# Substitutions in a minibinder against signal recognition particle 19 kDa protein

The target was the signal recognition particle 19 kDa protein from Thermoprotei.

Target sequence: MRNTQQRKIIIWPVYFDSRYPRKGGRRAPLSFSVENPSLDLIAKAARASGLKIIIDENSKHPKTWFDSKGRIIVYTDLKKSEVIKRIGRELRNICRKERKK

Starting binder: GGYEEFYEGMSLEEINEEIQDVKLMLESVKIMRREFEAYYRRRFKEAKDGEEEALRAEYEEYSEYFEEEIESLKEDLRELKERREELENQ

A model of the two together, with the target as the first chain:
Amino acid sequence: MRNTQQRKIIIWPVYFDSRYPRKGGRRAPLSFSVENPSLDLIAKAARASGLKIIIDENSKHPKTWFDSKGRIIVYTDLKKSEVIKRIGRELRNICRKERKK
Amino acid sequence: GGYEEFYEGMSLEEINEEIQDVKLMLESVKIMRREFEAYYRRRFKEAKDGEEEALRAEYEEYSEYFEEEIESLKEDLRELKERREELENQ
């Protein structure tokens, strides 16, 4: 599943996890984060933002210190910080719709 | 748009706290990169015939990850500092 021209940007669910401070791995502001986000929820947000992605559920390397829920691989020429912002905005939109009850 | 909308609604105190956390995270990632480099240096020394190509692909994937992570954290830091200046000039 290779894009020959675009960069691979790795996105971990912890980037959007409101349970953690920034020093614990969170990358989005709390207002754009959710408690314990699933890999599927992050993938839904990424797709809604128009990003091309692959879900890697089994990205647990014995030598990797971050692997607990898998990861999303984003193929884009955007900067990683912009990718995170786009996902965060869509995540907020999804969660706002579900909170109307 | 842009980064201002992303940080809108954060108080000056919250922004200052996040700036300090991002600085700590940036230093932590740089330390992890150094440890990663030392680890792979040893792995390459111990590699047997037929292992080097796969090992190099693995190393390059992690090396690219650390490069992207550090650059994006530096961008976060710049944006938070710019937002702080905006609030201080209100």

All structures and binding effects here were computed rather than measured, and they may be mistaken.

## 1. E18D

Binder E18, in helix 2, lay against target R22 and formed salt bridges with R22 and R26. Relative to the starting design, E18D gave a better predicted binder and became the incumbent. D18 kept its R22 contacts but lacked the R26 bridge, while binder M10 gained contact with target P29. The shorter acid may have let the binder settle more favorably.

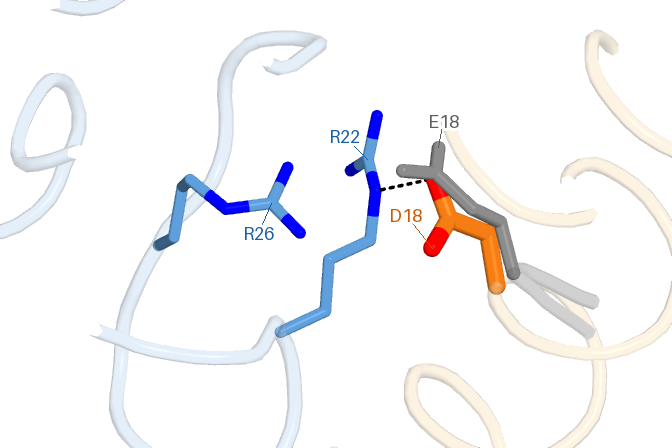
E18D beside target R22 and R26, with the old side chain gray, the new one orange and target residues blue. Each close-up shows one of several predicted models, with close polar atoms joined by dashes; the text goes by what most predictions agree on, which may be fewer bonds.

## 2. L24K+Y65H+E69D

Binder L24 grazed target K23. In helix 3, Y65 touched target I10 and hydrogen-bonded to W12, while E69 hydrogen-bonded to target Y15 and paired with R27 and K80. When L24K+Y65H+E69D was introduced, the modelled complex was far weaker. K24 made no lasting contact, H65 kept only I10, and D69 kept only K80. The shorter side chains at 65 and 69 probably could not reach their other partners.

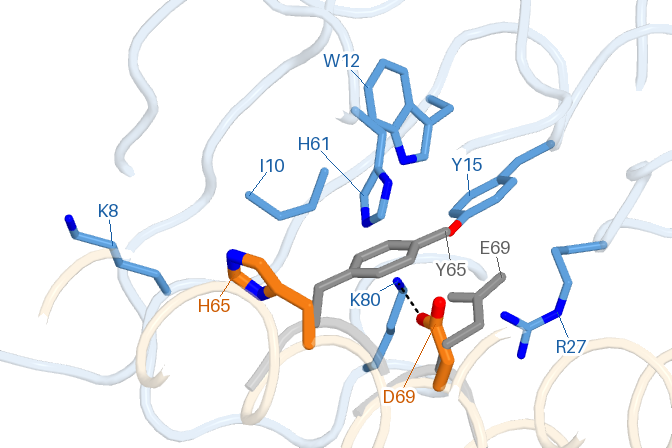
Y65H and E69D among target I10, W12, Y15, R27 and K80.

## 3. G1K

G1, at the binder's N-terminus, only brushed target E82. For the G1K variant, predicted binding was essentially unchanged, and the incumbent stayed. K1 found no steady partner, perhaps because a chain end is too mobile to hold a salt bridge.

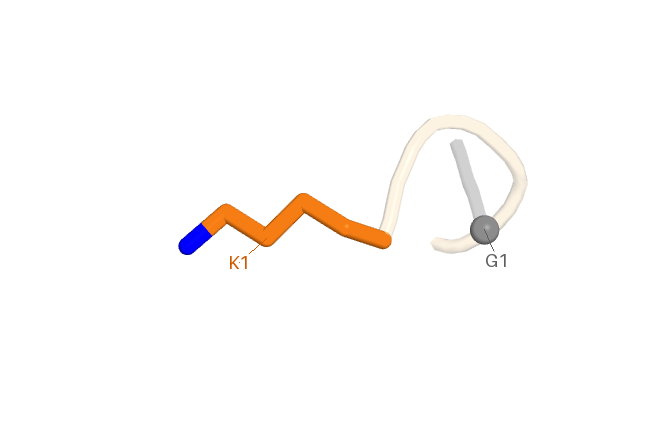
G1K, with the old binder overlaid on the new pose and no target residue near enough to draw.

## 4. E68Q

Binder E68, in helix 3, formed a salt bridge with target R7. As far as predicted binding went, E68Q was neutral, and it was not kept. Q68 hydrogen-bonded to the backbone of target K8 instead, which plausibly offset the lost charge pair.

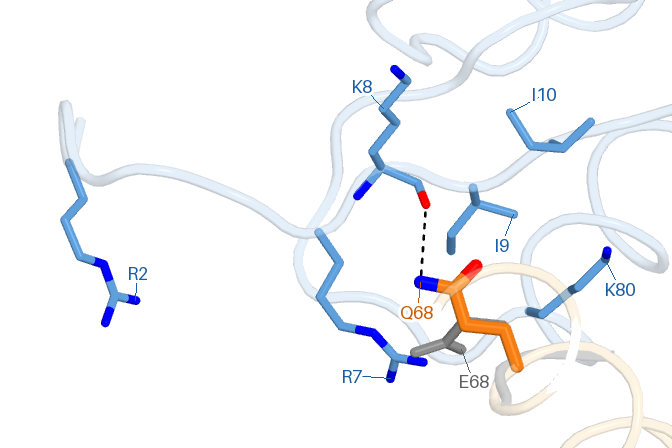
E68Q near target R7, K8 and I9.

## 5. F6M+E64D+S72D

Binder F6, in helix 1, nestled against target A28, P29, F32 and K85. E64 skimmed target M1, and S72 hydrogen-bonded to target R27 and touched K80. The prediction for F6M+E64D+S72D was that binding fell sharply. The variant could not be placed reliably, so its contacts were unknown. Losing the aromatic ring or crowding target R27 could each have contributed.

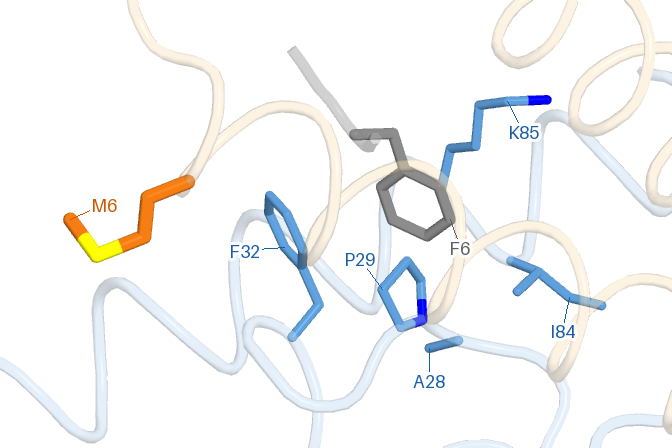
F6M overlaid on the incumbent's pose, near target A28, P29, F32 and K85.

## 6. E60K

Binder E60, in helix 3, had no persistent target contact. Introduced into this binder, E60K had no appreciable effect on predicted binding and was set aside. K60 was equally unengaged, which probably explained why reversing the charge was tolerated.

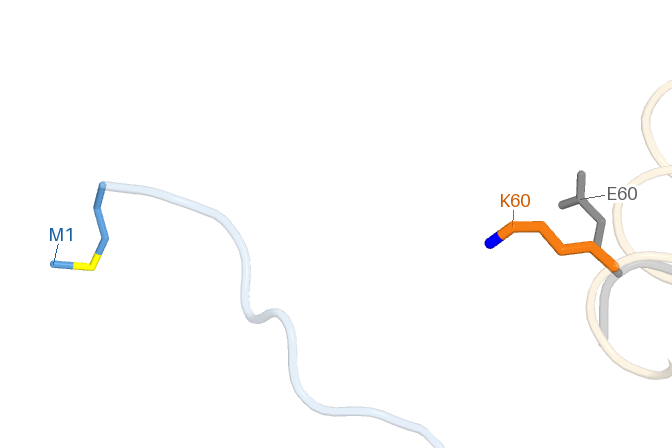
E60K with target M1.

## 7. E60A+E64F+L80I

In the binder's helix 3, E60 had no partner, E64 grazed target M1, and L80 grazed target R22. Relative to the incumbent, E60A+E64F+L80I gave a far poorer predicted binder. A60 and I80 behaved like their predecessors, while F64 leaned on target K8. Binder E61 lost its salt bridge to that lysine, Y65 its hydrogen bond to target W12, and M10 its contact with target P29. The new ring may have disturbed nearby polar pairs.

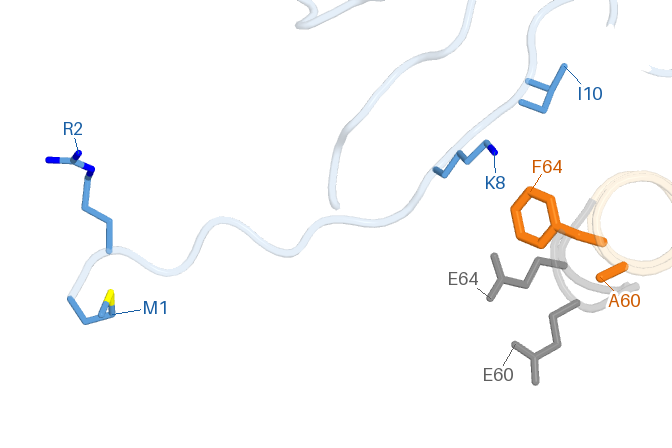
E64F and E60A near target M1, K8 and I10.

## 8. E67R+E68V+D76L

Along the binder's helix 3, E67 had no steady contact, E68 paired with target R7, and D76 paired with target R22 and R27. With E67R+E68V+D76L, the modelled complex was weaker. R67 sat near the like charge of target R7, while V68 and L76 merely rested on target K80 and R22, respectively. Binder S72 also lost its backbone hydrogen bond to target R27. Stripping acids from a basic surface was the likely cost, and since E68Q had been tolerated, suspicion leaned toward positions 67 and 76.

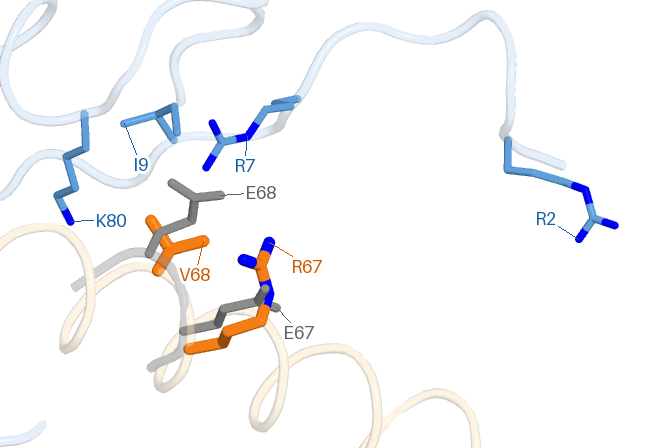
E68V and E67R near target R7, I9 and K80.

## 9. F6P+E60Q+E69V

Binder F6 covered the target patch around P29 and F32, E60 was free, and E69 held target Y15, R27 and K80. For F6P+E60Q+E69V, the interface was predicted to bind far worse. No dependable pose emerged. Proline tends to break helices, and valine cannot form salt bridges, so either substitution could have removed an anchor.

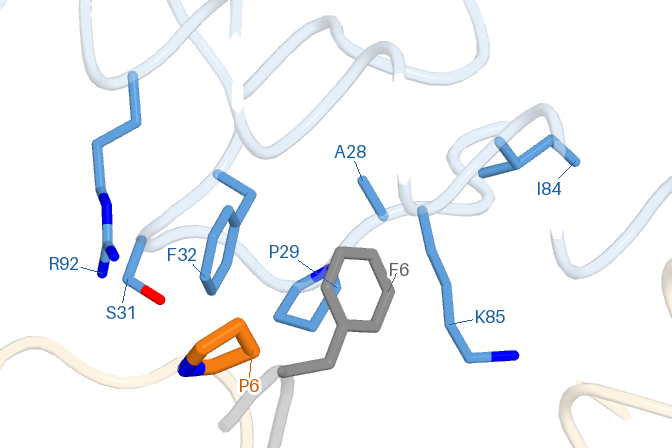
F6P overlaid on the incumbent's pose, near target A28, P29, F32 and K85.

## 10. M25L+Y65F+D76N

Binder M25, in helix 2, touched target K23. Y65 contacted target I10 and W12, and D76 bridged target R22 and R27. For predicted binding, M25L+Y65F+D76N was strongly detrimental. L25 touched target K23 and G25, F65 lay against I10 and W12 without the hydrogen bond, and N76 kept only a hydrogen bond to R22. Binder Y7 and M10 also left target P29. Similar shapes apparently could not replace the hydroxyl and the charge, though their roles were not separated.

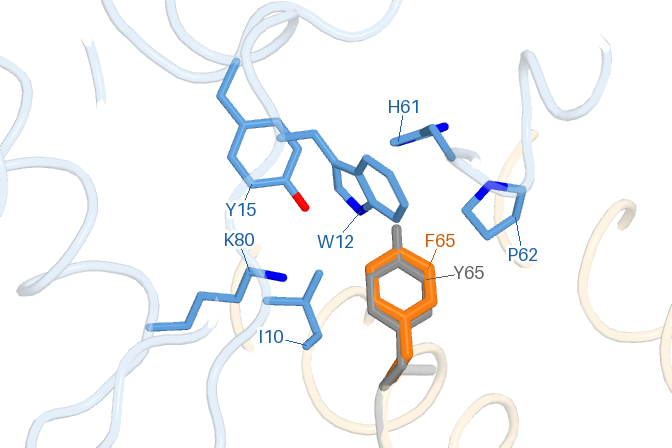
Y65F beside target I10, W12 and Y15.

## 11. E5T+M25I+D76W

Binder E5, in helix 1, paired with target R92, M25 touched target K23, and D76 paired with target R22 and R27. The computed verdict on E5T+M25I+D76W was a steep drop in binding. The binder's placement was uncertain. Removing acids that faced arginines, and putting a bulky indole at 76, offered plausible explanations.

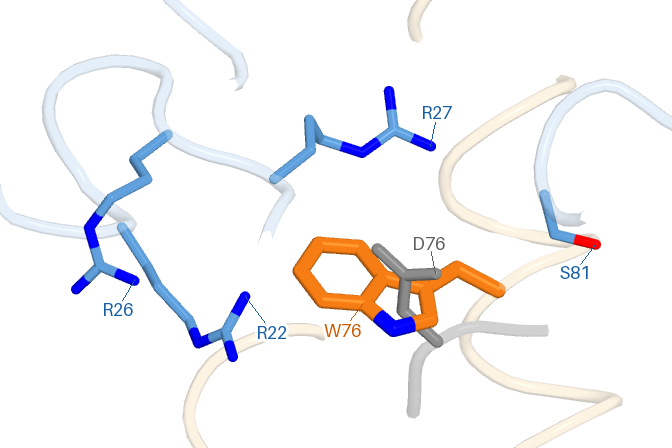
D76W near target R22, R26 and R27.

## 12. L24Q+E60L+L80S

Binder L24 and L80 made only glancing contact with target K23 and R22, respectively, and E60 made none. Together, L24Q+E60L+L80S greatly impaired predicted binding. Q24 lay against target K23, while L60 and S80 had no partners. Binder Y7 and M10 lost target P29, and D21 lost target K23. The local contacts did not explain so large a loss, but the leucines may have supported the binder's own fold.

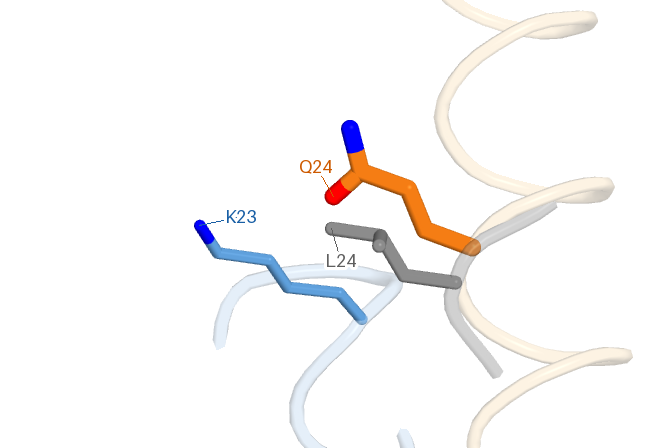
L24Q beside target K23.

## 13. D21Q

Binder D21, in helix 2, rested against target R22 and K23. Relative to the incumbent, D21Q gave an equivalent predicted binder and was not adopted. Q21 kept those contacts and hydrogen-bonded to the backbone of the same residues. D21 had formed no salt bridge, so its charge was probably dispensable, and the added bonds brought no evident gain.

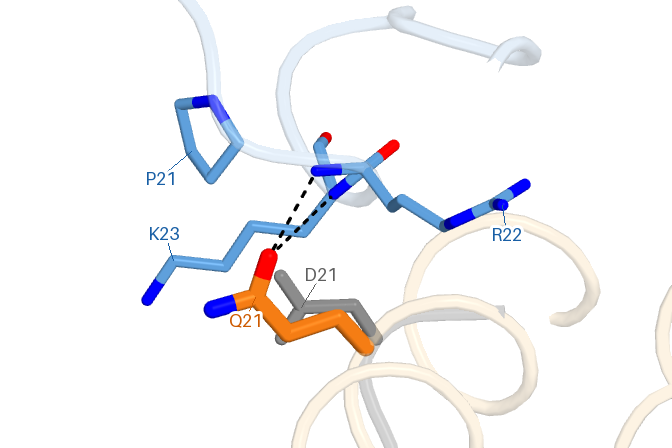
D21Q near target P21, R22 and K23.

## 14. D21E+E61K+E69Q

Binder D21 touched target R22 and K23. In helix 3, E61 paired with target K8 and R71, and E69 engaged target Y15, R27 and K80. When D21E+E61K+E69Q was introduced, the predicted complex was much weaker. It had no trustworthy pose. A positive charge at 61 and a neutral amide at 69 would both be poor matches for their basic neighbors.

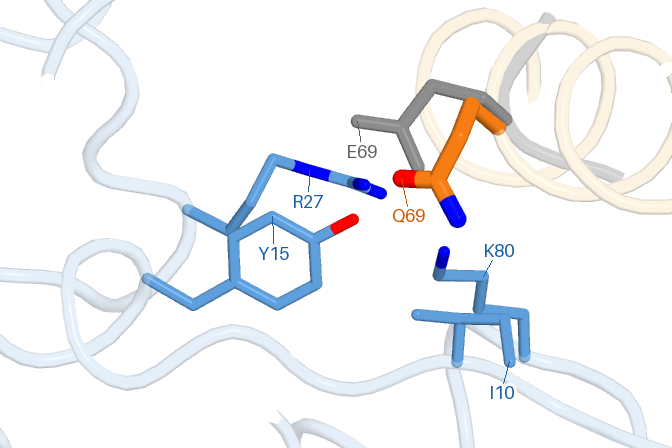
E69Q overlaid on the incumbent's pose, near target Y15, R27 and K80.

## 15. G9D+E27R+E75D

Binder G9, in the loop after helix 1, and E27, in helix 2, had no steady contacts. E75, in helix 3, touched target S81. The G9D+E27R+E75D variant was predicted to bind better and became the incumbent. D9 formed a salt bridge with target R92, D75 added a hydrogen bond to target S81, and the binder's new R27 had no partner. These polar contacts plausibly outweighed binder R78 coming near the like charge of target K79, although no substitution was tested alone.

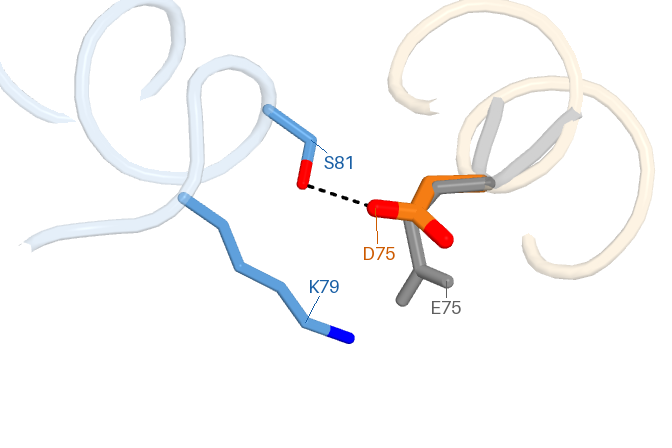
E75D beside target K79 and S81.

## 16. E82L

Binder E82, late in helix 3, did not engage the target. In terms of predicted binding, E82L was neutral, and the incumbent stood. L82 made no contact either, and small shifts elsewhere, including binder Y3 leaving target K85, seemed not to matter.

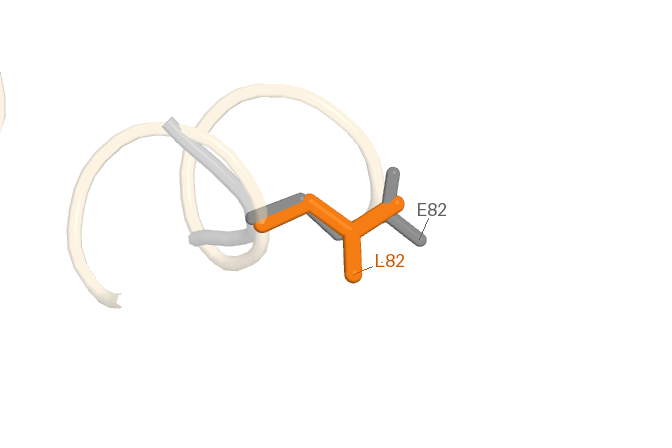
E82L, with no target residue near enough to draw.

## 17. M25Y+E64L+E68Q

In this incumbent, binder M25 touched target K23 and K63, E64 was free, and E68 paired with target R7 and touched I9. The prediction for M25Y+E64L+E68Q was that binding fell. Y25 contacted target K23 and G25, L64 lay on K8, and Q68 hydrogen-bonded to the backbone of K8 and I10. Binder E61 lost target K8, and Y65 lost target I10 and W12. This echoed variant 7, suggesting that a hydrophobic residue at 64 disturbed its neighbors.

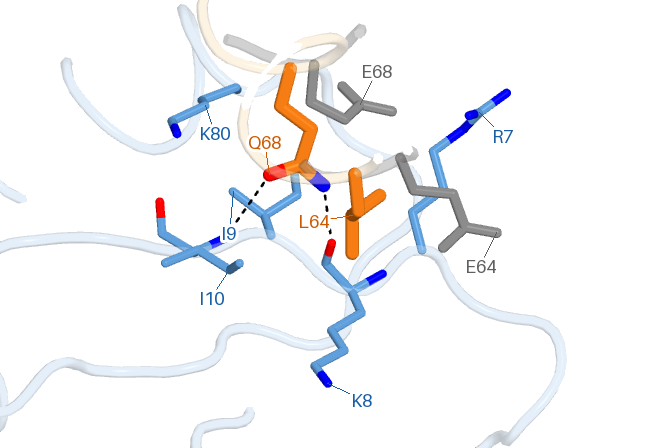
E68Q and E64L near target R7, K8, I9 and I10.

## 18. F6I+M25R+E69Q

Binder F6 sat on the target's P29 and F32 patch, M25 touched target K23 and K63, and E69 held target Y15, R27 and K80. Introducing F6I+M25R+E69Q severely impaired predicted binding. No reliable arrangement was found. The ring at 6 and the charge at 69 were gone, and an arginine at 25 would have faced lysines, so several causes were possible.

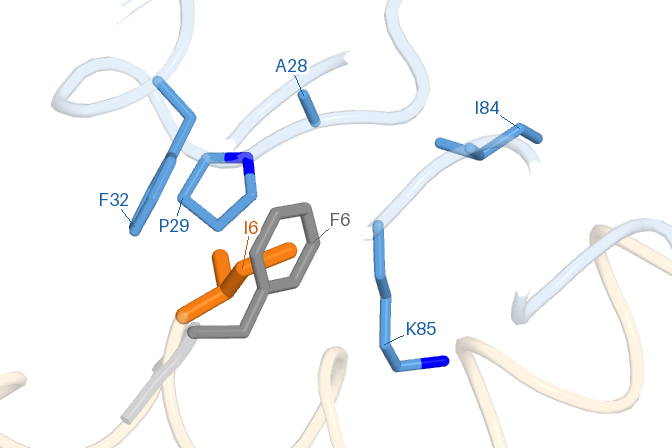
F6I overlaid on the incumbent's pose, near target A28, P29, F32 and K85.

## 19. M25Y

Binder M25 lay against target K23 and K63. Relative to the incumbent, M25Y gave an equivalent predicted binder and was not retained. Y25 preserved those contacts, touched target G25 and hydrogen-bonded to H61, so the site apparently had room for a ring. With E68Q also neutral on the earlier incumbent, this pointed to E64L, or the combination, as the liability in variant 17.

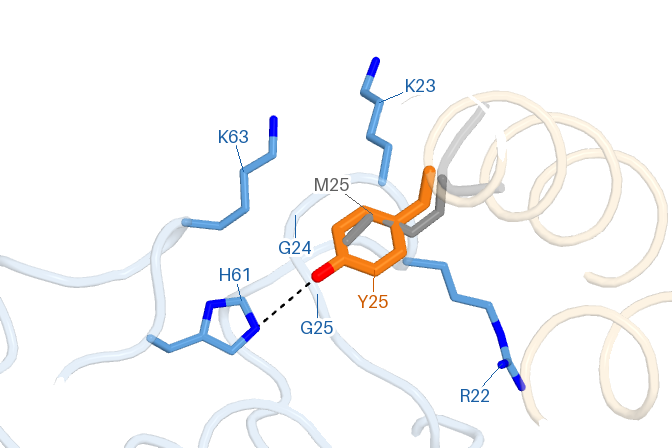
M25Y among target K23, G25, H61 and K63.

## The final design and what the target favors

The best design was variant 15, carrying G9D+E18D+E27R+E75D. It was predicted to bind far better than the start, with a confidently modelled interface.

Final binder: GGYEEFYEDMSLEEINEDIQDVKLMLRSVKIMRREFEAYYRRRFKEAKDGEEEALRAEYEEYSEYFEEEIESLKDDLRELKERREELENQ

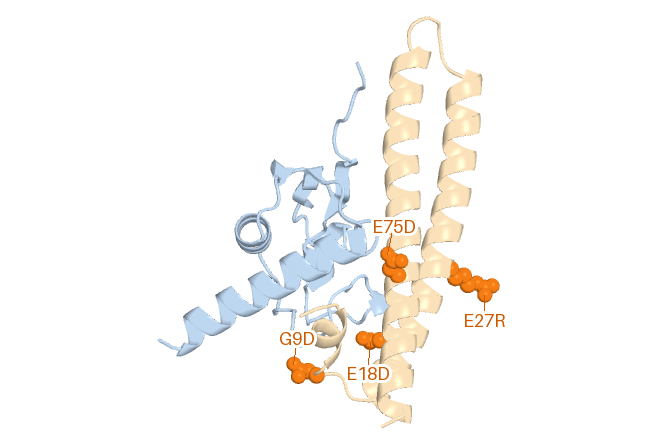
The final complex, with the target pale blue, the binder pale orange and side chains differing from the start as orange spheres.

The predictions favored acids facing this basic target. On helix 3, binder E61 met target K8 and R71, E69 met Y15, R27 and K80, and D76 met R22 and R27. Binder D18 paired with target R22 and, in the final model, R26. Binder E5 and D9 shared target R92, and E79 paired with target K85. Length seemed to matter: aspartate was preferred at 18 and belonged to an improved variant at 75, whereas every variant replacing glutamate at 69 fared far worse.

The predictions also favored keeping aromatic F6 against target A28, P29 and F32, Y65 with its hydrogen bond to target W12, and the small polar S72 beside target R27. Evidence for these positions, and for 61, 69 and 76, came only from combined substitutions.

Binder positions 1, 21, 25, 60, 68 and 82 each tolerated a single substitution without predicted gain. The models argued against neutralizing the acids at 69 and 76, adding positive charge beside target arginines and lysines, placing hydrophobic bulk at 64 and, more tentatively, replacing the leucines at 24 and 80.